Side-chain swaps in a minibinder against a plant histidine-containing phosphotransfer protein

Target, a histidine-containing phosphotransfer protein from Mesangiospermae: MQRQVALIKQSLFDQGYLDEQFMELEELQDDANPNFVEEVSALYFKDSARLINNIDQALERGSFDFNRLDSYMHQFKGSSTSIGASKVKAECTTFREYCRAGNAEGCLRTFQQLKKEHSTLRKKLEHYFQLARQAGPKETARRPK

Starting minibinder, 74 residues: ELEYIIKKLKNSGPPLVTIIILIKRLIKLAKNSDDSEDTEELFETAKELFHALAEEVEDDEEAIKIIEKIFENV

This is the structural model for those sequences.
């Protein structure tokens, strides 16, 4: 079980869904905050889902306020960077480049890819955390000190 | 320098998760510090970030609970 959980996490890094910032997040988890990574990840998906909703609405209006779109994507990129969501972060970067270029078609195309990568990451992390809960905390098996 | 960062956070609306991670990092650094002056400075920095954040995100009970746990054994 613990090895299966580790292999799933490694595949997320190998496929580029996560980067080393996620490992830094894991290093912060301790007895005071034993579910820190999962709880912070849940907040990330809650906040990013709200950002996706706002961007969806802005794009549906047909008027492209590129400054507003860039502002939403700045927040999205920041949170994605903080948790190590590297594929989502890359799409945020590309979207912001299209915003600066005033390229509406590029923005639309990139946003669809971003939503796909975001949804995929959410499902993979939900699966990872579900298995991690079944396997029990690694910290109890980390032979002490 | 920290006051500038806090002001930017309030003005630009930085991601809540980013601030929570920073607070946890500061508290862990403080707990691992051998220097009592550094420890106090780090705790005060973390508290300032929490107070600035709490004023703007009172509706997010989950986030507040995470932060309160961070400070629980301080």
């Amino acid at each position: 079980m613990q090895r299966q959980v580790a292999l799933i996490k490694q595949s997320l890094f190998d496929q580029g869904y996560l980067d080393e910032q996620f490992m830094e997040l894991e290093e912060l988890q301790d007895d005071a905050n034993p579910n820190f990574v999962e709880e912070v990840s849940a907040l990330y998906f809650k906040d990013s889902a709200r950002l996706i909703n706002n961007i969806d609405q802005a794009l549906e209006r047909g008027s492209f306020d590129f400054n507003r779109l860039d502002s939403y994507m700045h927040q999205f990129k920041g949170s994605s960077t903080s948790i190590g969501a590297s594929k989502v972060k890359a799409e945020c970067t590309t979207f912001r480049e299209y915003c600066r270029a005033g390229n509406a078609e590029g923005c639309l195309r990139t946003f669809q890819q971003l939503k796909k990568e975001h949804s995929t990451l959410r499902k993979k992390l939900e699966h990872y955390f579900q298995l991690a809960r079944q396997a029990g905390p690694k910290e109890t098996a980390r032979r002490p000190k | 320098e920290l006051e500038y960062i806090i002001k930017k956070l309030k003005n630009s609306g930085p991601p809540l998760v980013t601030i929570i991670i920073l607070i946890k990092r500061l508290i862990k650094l403080a707990k691992n510090s051998d220097d009592s002056e550094d420890t106090e400075e780090l705790f005060e920095t973390a508290k300032e970030l929490f107070h600035a954040l709490a004023e703007e995100v009172e509706d997010d009970e989950e986030a507040i609970k995470i932060i309160e746990k961070i400070f629980e054994n301080v």

The site is mostly helical. Binder helices 2 and 4 cover target L25, L28, F36, V40, L43 and Y44, a hydrophobic patch bordered by charged side chains, while binder loop residue P15 rests on target Q75, G78 and S79. All structures and binding effects described here are computed, and none is measured. Each mutant is built on and compared with the template, the best design so far. Swaps always refer to the binder.

The first mutant, K8G, V17I, I19V and I20V, is predicted to be neutral. On helix 2, the longer I17 keeps target L43 and Y44 and also reaches S79, while the shorter V20 only grazes target F36, which I20 packs against. Positions 8 and 19 make no lasting target contact. The starting design remains the template.

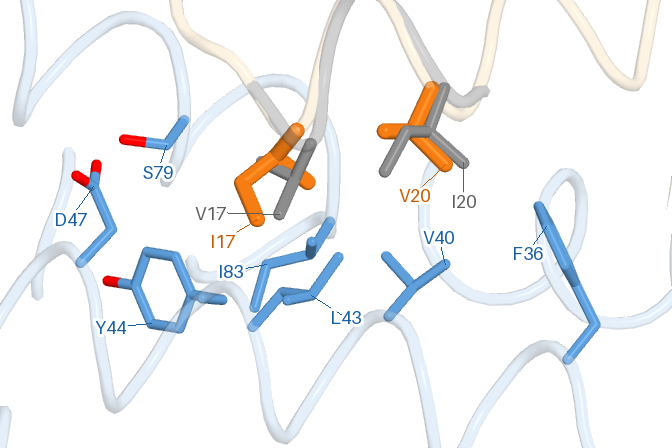
V17I and I20V near target F36, L43, Y44 and S79, with old side chains gray, new ones orange and target residues blue. Each close-up shows one of several predicted models, with close polar atoms joined by dashes; a bond that most other predictions lack is treated as absent in the text.

Swapping in K24F, D60I and I70V is predicted to diminish binding greatly, and no reliable pose emerges. In the template, K24 on helix 2 lies against target L28 and F36, forms a salt bridge with D30 and hydrogen-bonds to N33. Phenylalanine can make neither polar bond, a plausible cost, although D60I also removes a salt bridge to target K46.

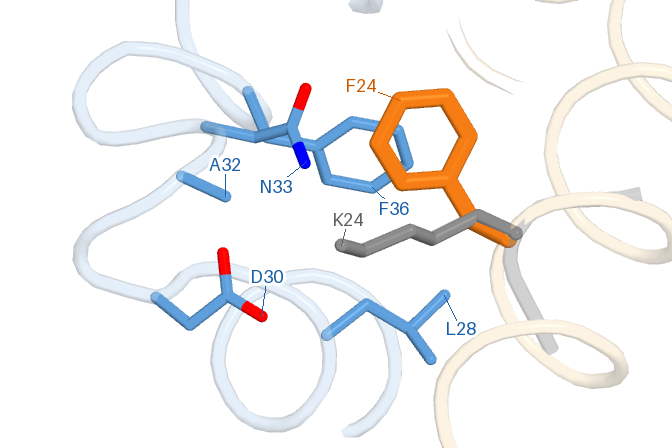
K24F beside target L28, D30, N33 and F36.

With Y4A and K24R, the mutant comes out behind in the prediction. Arginine keeps the salt bridge to target D30 and adds a hydrogen bond to the backbone of target L28, but loses N33. Binder K28 also gives up its own bridge to D30. Y4 has no persistent target contact, yet its truncation could affect helix 1, so the loss cannot be assigned to arginine.

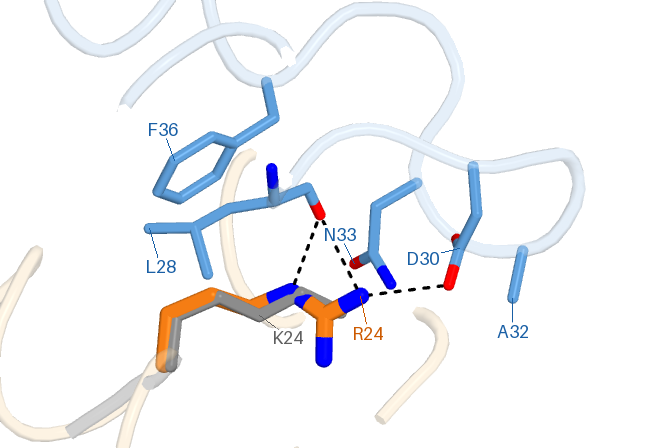
K24R with target L28, D30, N33 and F36.

The combination V17I, K24R, E62T and K69D leaves predicted binding about level. Here R24 holds target D30, N33 and the L28 backbone together, and T62 on helix 4 packs against target L43. However, D69 replaces a salt bridge to target E39 with a close approach of like charges. Gains and losses may cancel, and the template stays.

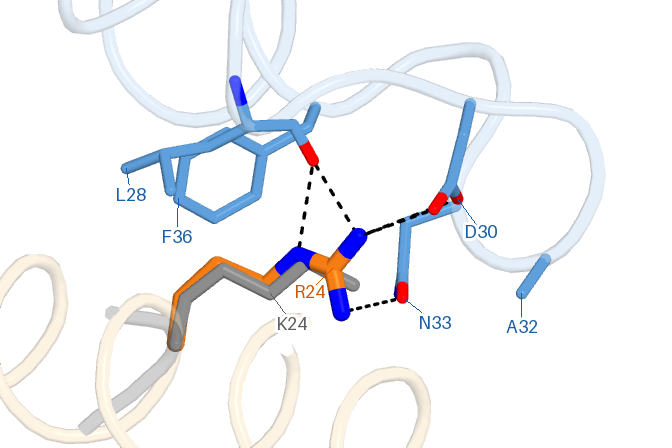
K24R among target L28, D30, A32, N33 and F36.

T18L with I70Y gives a far poorer predicted binder. Leucine lacks the hydroxyl with which T18, on helix 2, can hydrogen-bond to target S82. Y70 gains packing on target N33 and F36 and a hydrogen bond to E39, but binder I66 loses F36 and E39, and binder A63 loses target L43. The large ring may disturb the seating of helix 4, though either swap could be responsible.

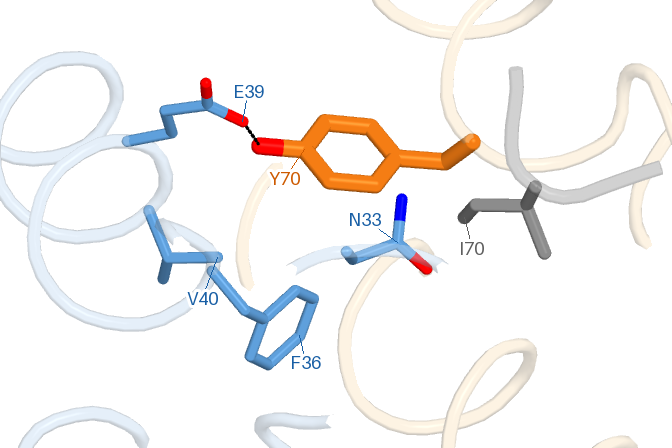
I70Y near target N33, F36 and E39, with the old binder laid onto the new pose.

Together, G13A, P15L and I66L are predicted to be deleterious. In the loop, L15 reaches target L51 but gives up G78, a glycine that a compact proline can approach closely. On helix 4, L66 retains target F36 and E39 but loses L43. Both swaps remain hydrophobic, suggesting that shape matters too. A13, like the glycine before it, only brushes target Q75.

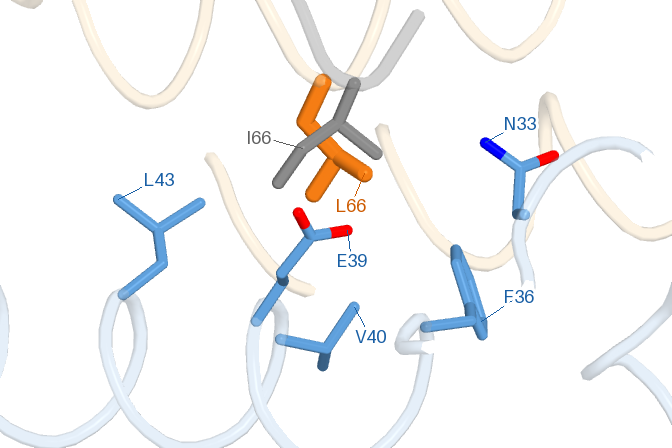
I66L beside target F36, E39 and L43.

A mutant carrying P14I, K24R, D60N and E62T is predicted to bind about as well as the template. Loop residue D60 pairs with target K46 but also sits near target D47, and uncharged asparagine removes both the attraction and the repulsion. R24 again adds its bond to the target L28 backbone and T62 meets target L43, while binder I20 loses target F36. None of these swaps is carried forward.

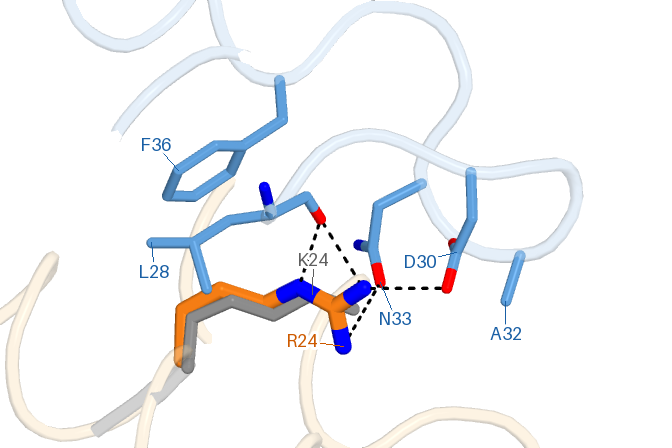
K24R and target L28, D30, A32, N33 and F36.

The set G13E, V17I, K24R and S33T is predicted to diminish binding. Neither new loop residue, E13 or T33, holds a target contact. R24 lacks the hydrogen bond to target N33, and binder K28 loses target D30, as in the Y4A, K24R mutant. Binder I21 also slips off target V40. These losses may outweigh the added packing of I17 on target V40 and S79.

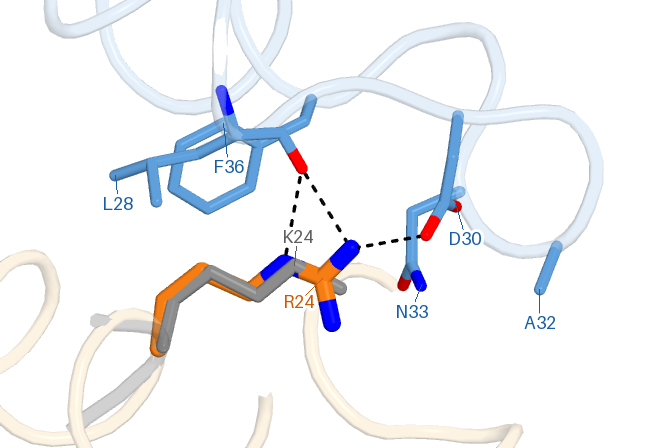
K24R next to target L28, D30, N33 and F36.

Introducing I21R and E62A puts the mutant far behind in the prediction, without a dependable pose. I21, on helix 2, normally packs against target L25, V40 and S82, a largely nonpolar setting that would poorly accommodate a long, charged side chain. Since E62 makes only marginal target contact in this template, I21R is the likelier cause.

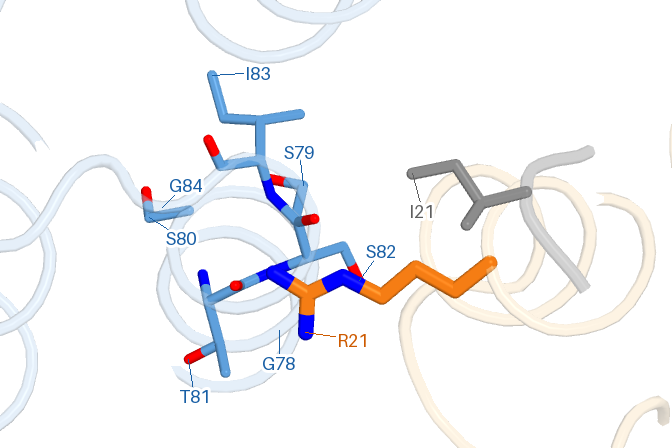
I21R near target S79, S82 and I83, with the mutant laid onto the template's pose.

The swaps P15A, I20E, E62D and I66E are predicted to be strongly deleterious, and the complex cannot be modelled with confidence. I20 and I66 both cover target F36, so glutamates would put charge against an aromatic face, with E66 also near the acidic target E39. Alanine would offer less surface than P15 to target Q75, G78 and S79. The individual costs are unresolved.

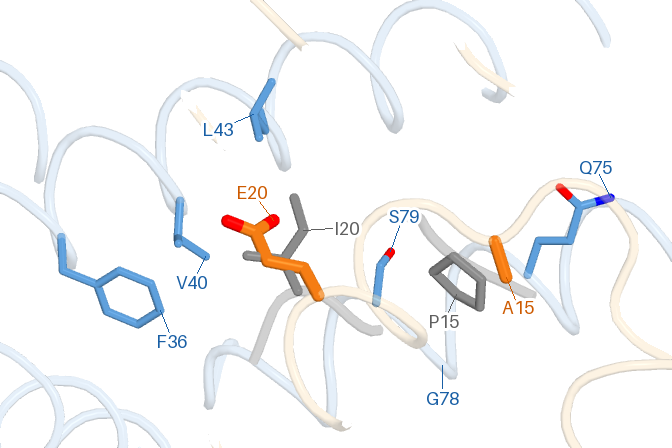
P15A and I20E near target F36, L43, Q75 and S79, with the mutant laid onto the template's pose.

G13E, K24R and D60N together are predicted to boost binding, and this mutant becomes the template. R24 keeps the lysine's packing and its bonds to target D30 and N33, while its guanidinium group, richer in hydrogen-bond donors, can also reach the L28 backbone. N60 removes the like charge near target D47 at the price of the K46 bridge, and E13 has no stable target contact. Each swap has already appeared in a neutral or poorer mutant, so the benefit seems to depend on context.

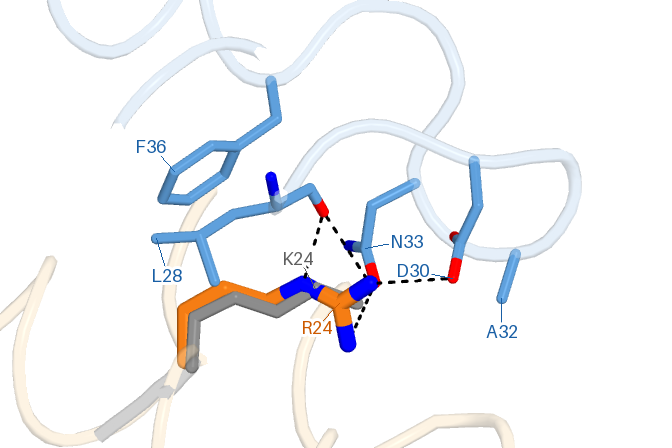
K24R alongside target L28, D30, N33 and F36.

On this new template, T18I, I21L, R24L and K69L produce a much poorer predicted binder with no credible pose. The hydrophobic replacements cannot reproduce the side-chain bonds from T18 to target S82, from R24 to target D30 and N33, or from K69 to target E39. L21 also changes the shape presented to target L25 and V40. Losing so many polar partners probably contributes.

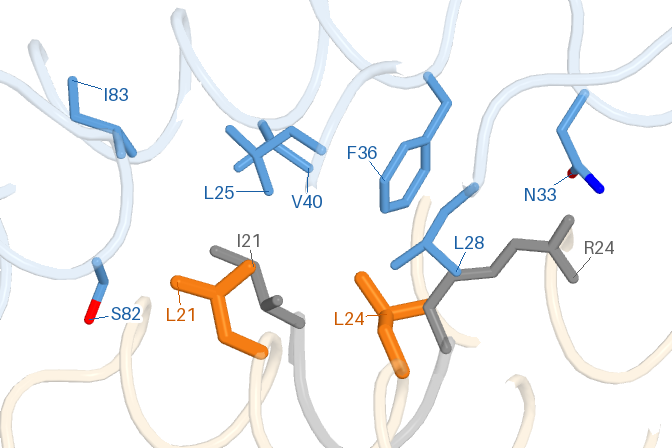
I21L and R24L with target L25, L28, N33, F36 and V40.

Predicted binding falls steeply with I20Y, I21M, R25M and K69Y, which also yield no trustworthy pose. Tyrosine adds bulk where I20 only skims target F36 and L43, and flexible methionine replaces the branched I21 against target L25 and V40. R25, which packs on target L28 in this template, loses its charge, and Y69 cannot form the salt bridge to target E39. Crowding is one possible explanation.

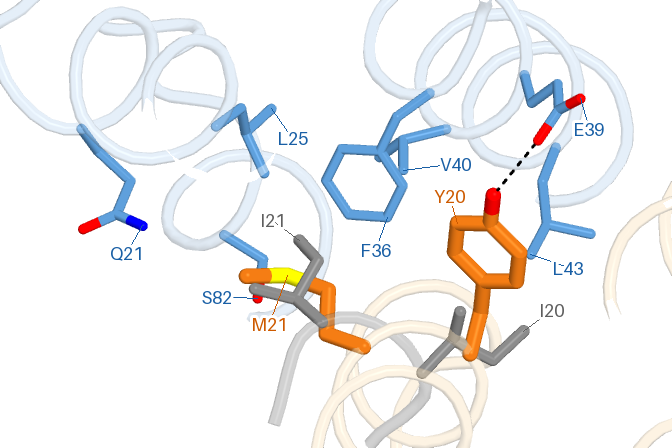
I21M and I20Y near target L25, F36, V40 and L43.

The pair L16V and I20V comes out ahead in the prediction and is adopted as the template. Both helix 2 valines touch the target only lightly, V16 near L43 and D47, and V20 near F36, V40 and L43. Elsewhere, the backbone of binder S12 gains a hydrogen bond to target H74, and binder N60 gains one to target D47. Smaller side chains may let the binder settle differently, but I20V also appeared in a neutral mutant, and neither swap is isolated.

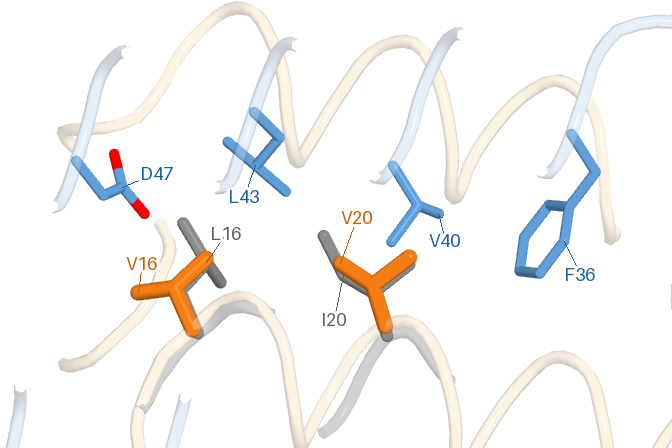
I20V and L16V beside target F36, V40, L43 and D47.

Combining V17M, K28Y and I66K is predicted to be highly deleterious. The pose shifts, and M17 loses target L43 and Y44, barely reaching S79. Y28 loses the lysine's contacts with target L28 and D30, and K66 leaves target F36, E39 and L43. The binder loop also lets go of target H74 and Q75. Disrupting the packing of both helices at once plausibly explains the movement.

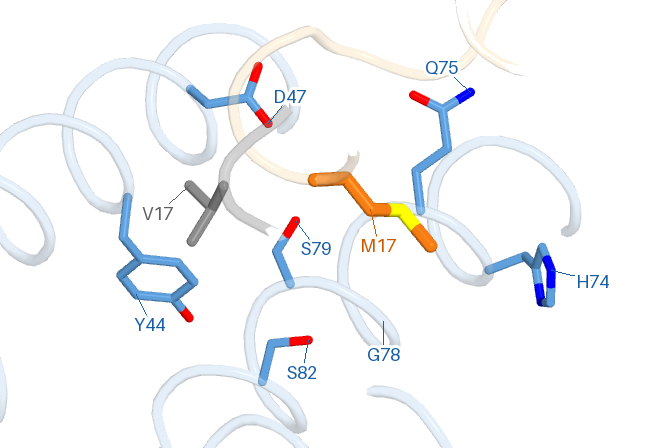
V17M near target Y44, Q75 and S79.

L2T, S12K, P14I and E62T make a better predicted binder, which replaces the template. T62 trades the glutamate's salt bridge to target K46 for a hydrogen bond and packs on target L43, a dual role suited to threonine's hydroxyl and methyl groups. T2 and I14 have no sustained target contact, and K12 only grazes target Q75. Several polar bonds disappear, including those to target H74 and D47, and P14I and E62T were earlier part of a neutral mutant, so the contacts do not fully explain the gain.

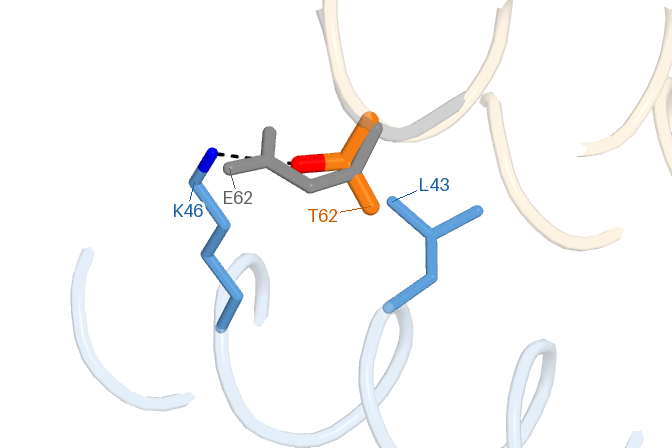
E62T with target L43 and K46.

This last template is the best design overall, a far better predicted binder than the start, with a confidently modelled interface. It carries L2T, S12K, G13E, P14I, L16V, I20V, K24R, D60N and E62T.

Final design: ETEYIIKKLKNKEIPVVTIVILIRRLIKLAKNSDDSEDTEELFETAKELFHALAEEVEDNETAIKIIEKIFENV

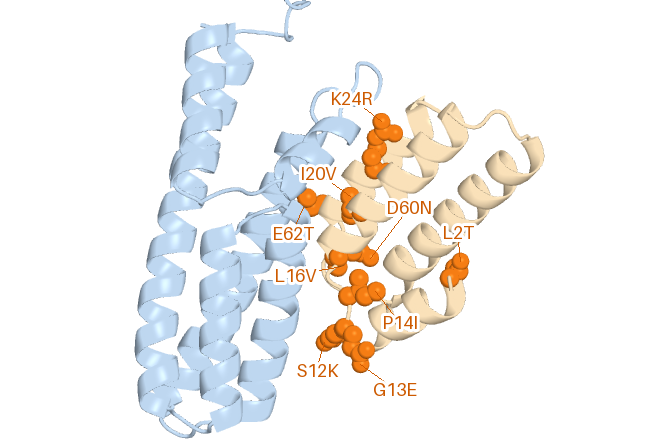
The final complex, with the target pale blue, the binder pale orange and side chains that differ from the start as orange spheres.

The predictions favor small to medium hydrophobic side chains over the target's L25, F36, V40, L43 and Y44 patch, supplied by binder V17, V20, I21, A63 and I66, with compact P15 against target G78 and S79. Around this core they favor matched polar groups: a hydroxyl at binder position 18 for target S82, a long cation at 24 for target D30 and the L28 backbone, and lysine at 69 for target E39. The best design also places binder K28 against target E27 and L28, T62 between target L43 and K46, and uncharged asparagine at position 60.

The predictions disfavor mutants that put charge at binder positions 20, 21 or 66, tyrosine at 20 or 70, or hydrophobic residues in place of the polar partners at 18, 24, 28 and 69. Because every mutant combines swaps, these preferences are inferred from patterns, and no single swap is shown to be decisive.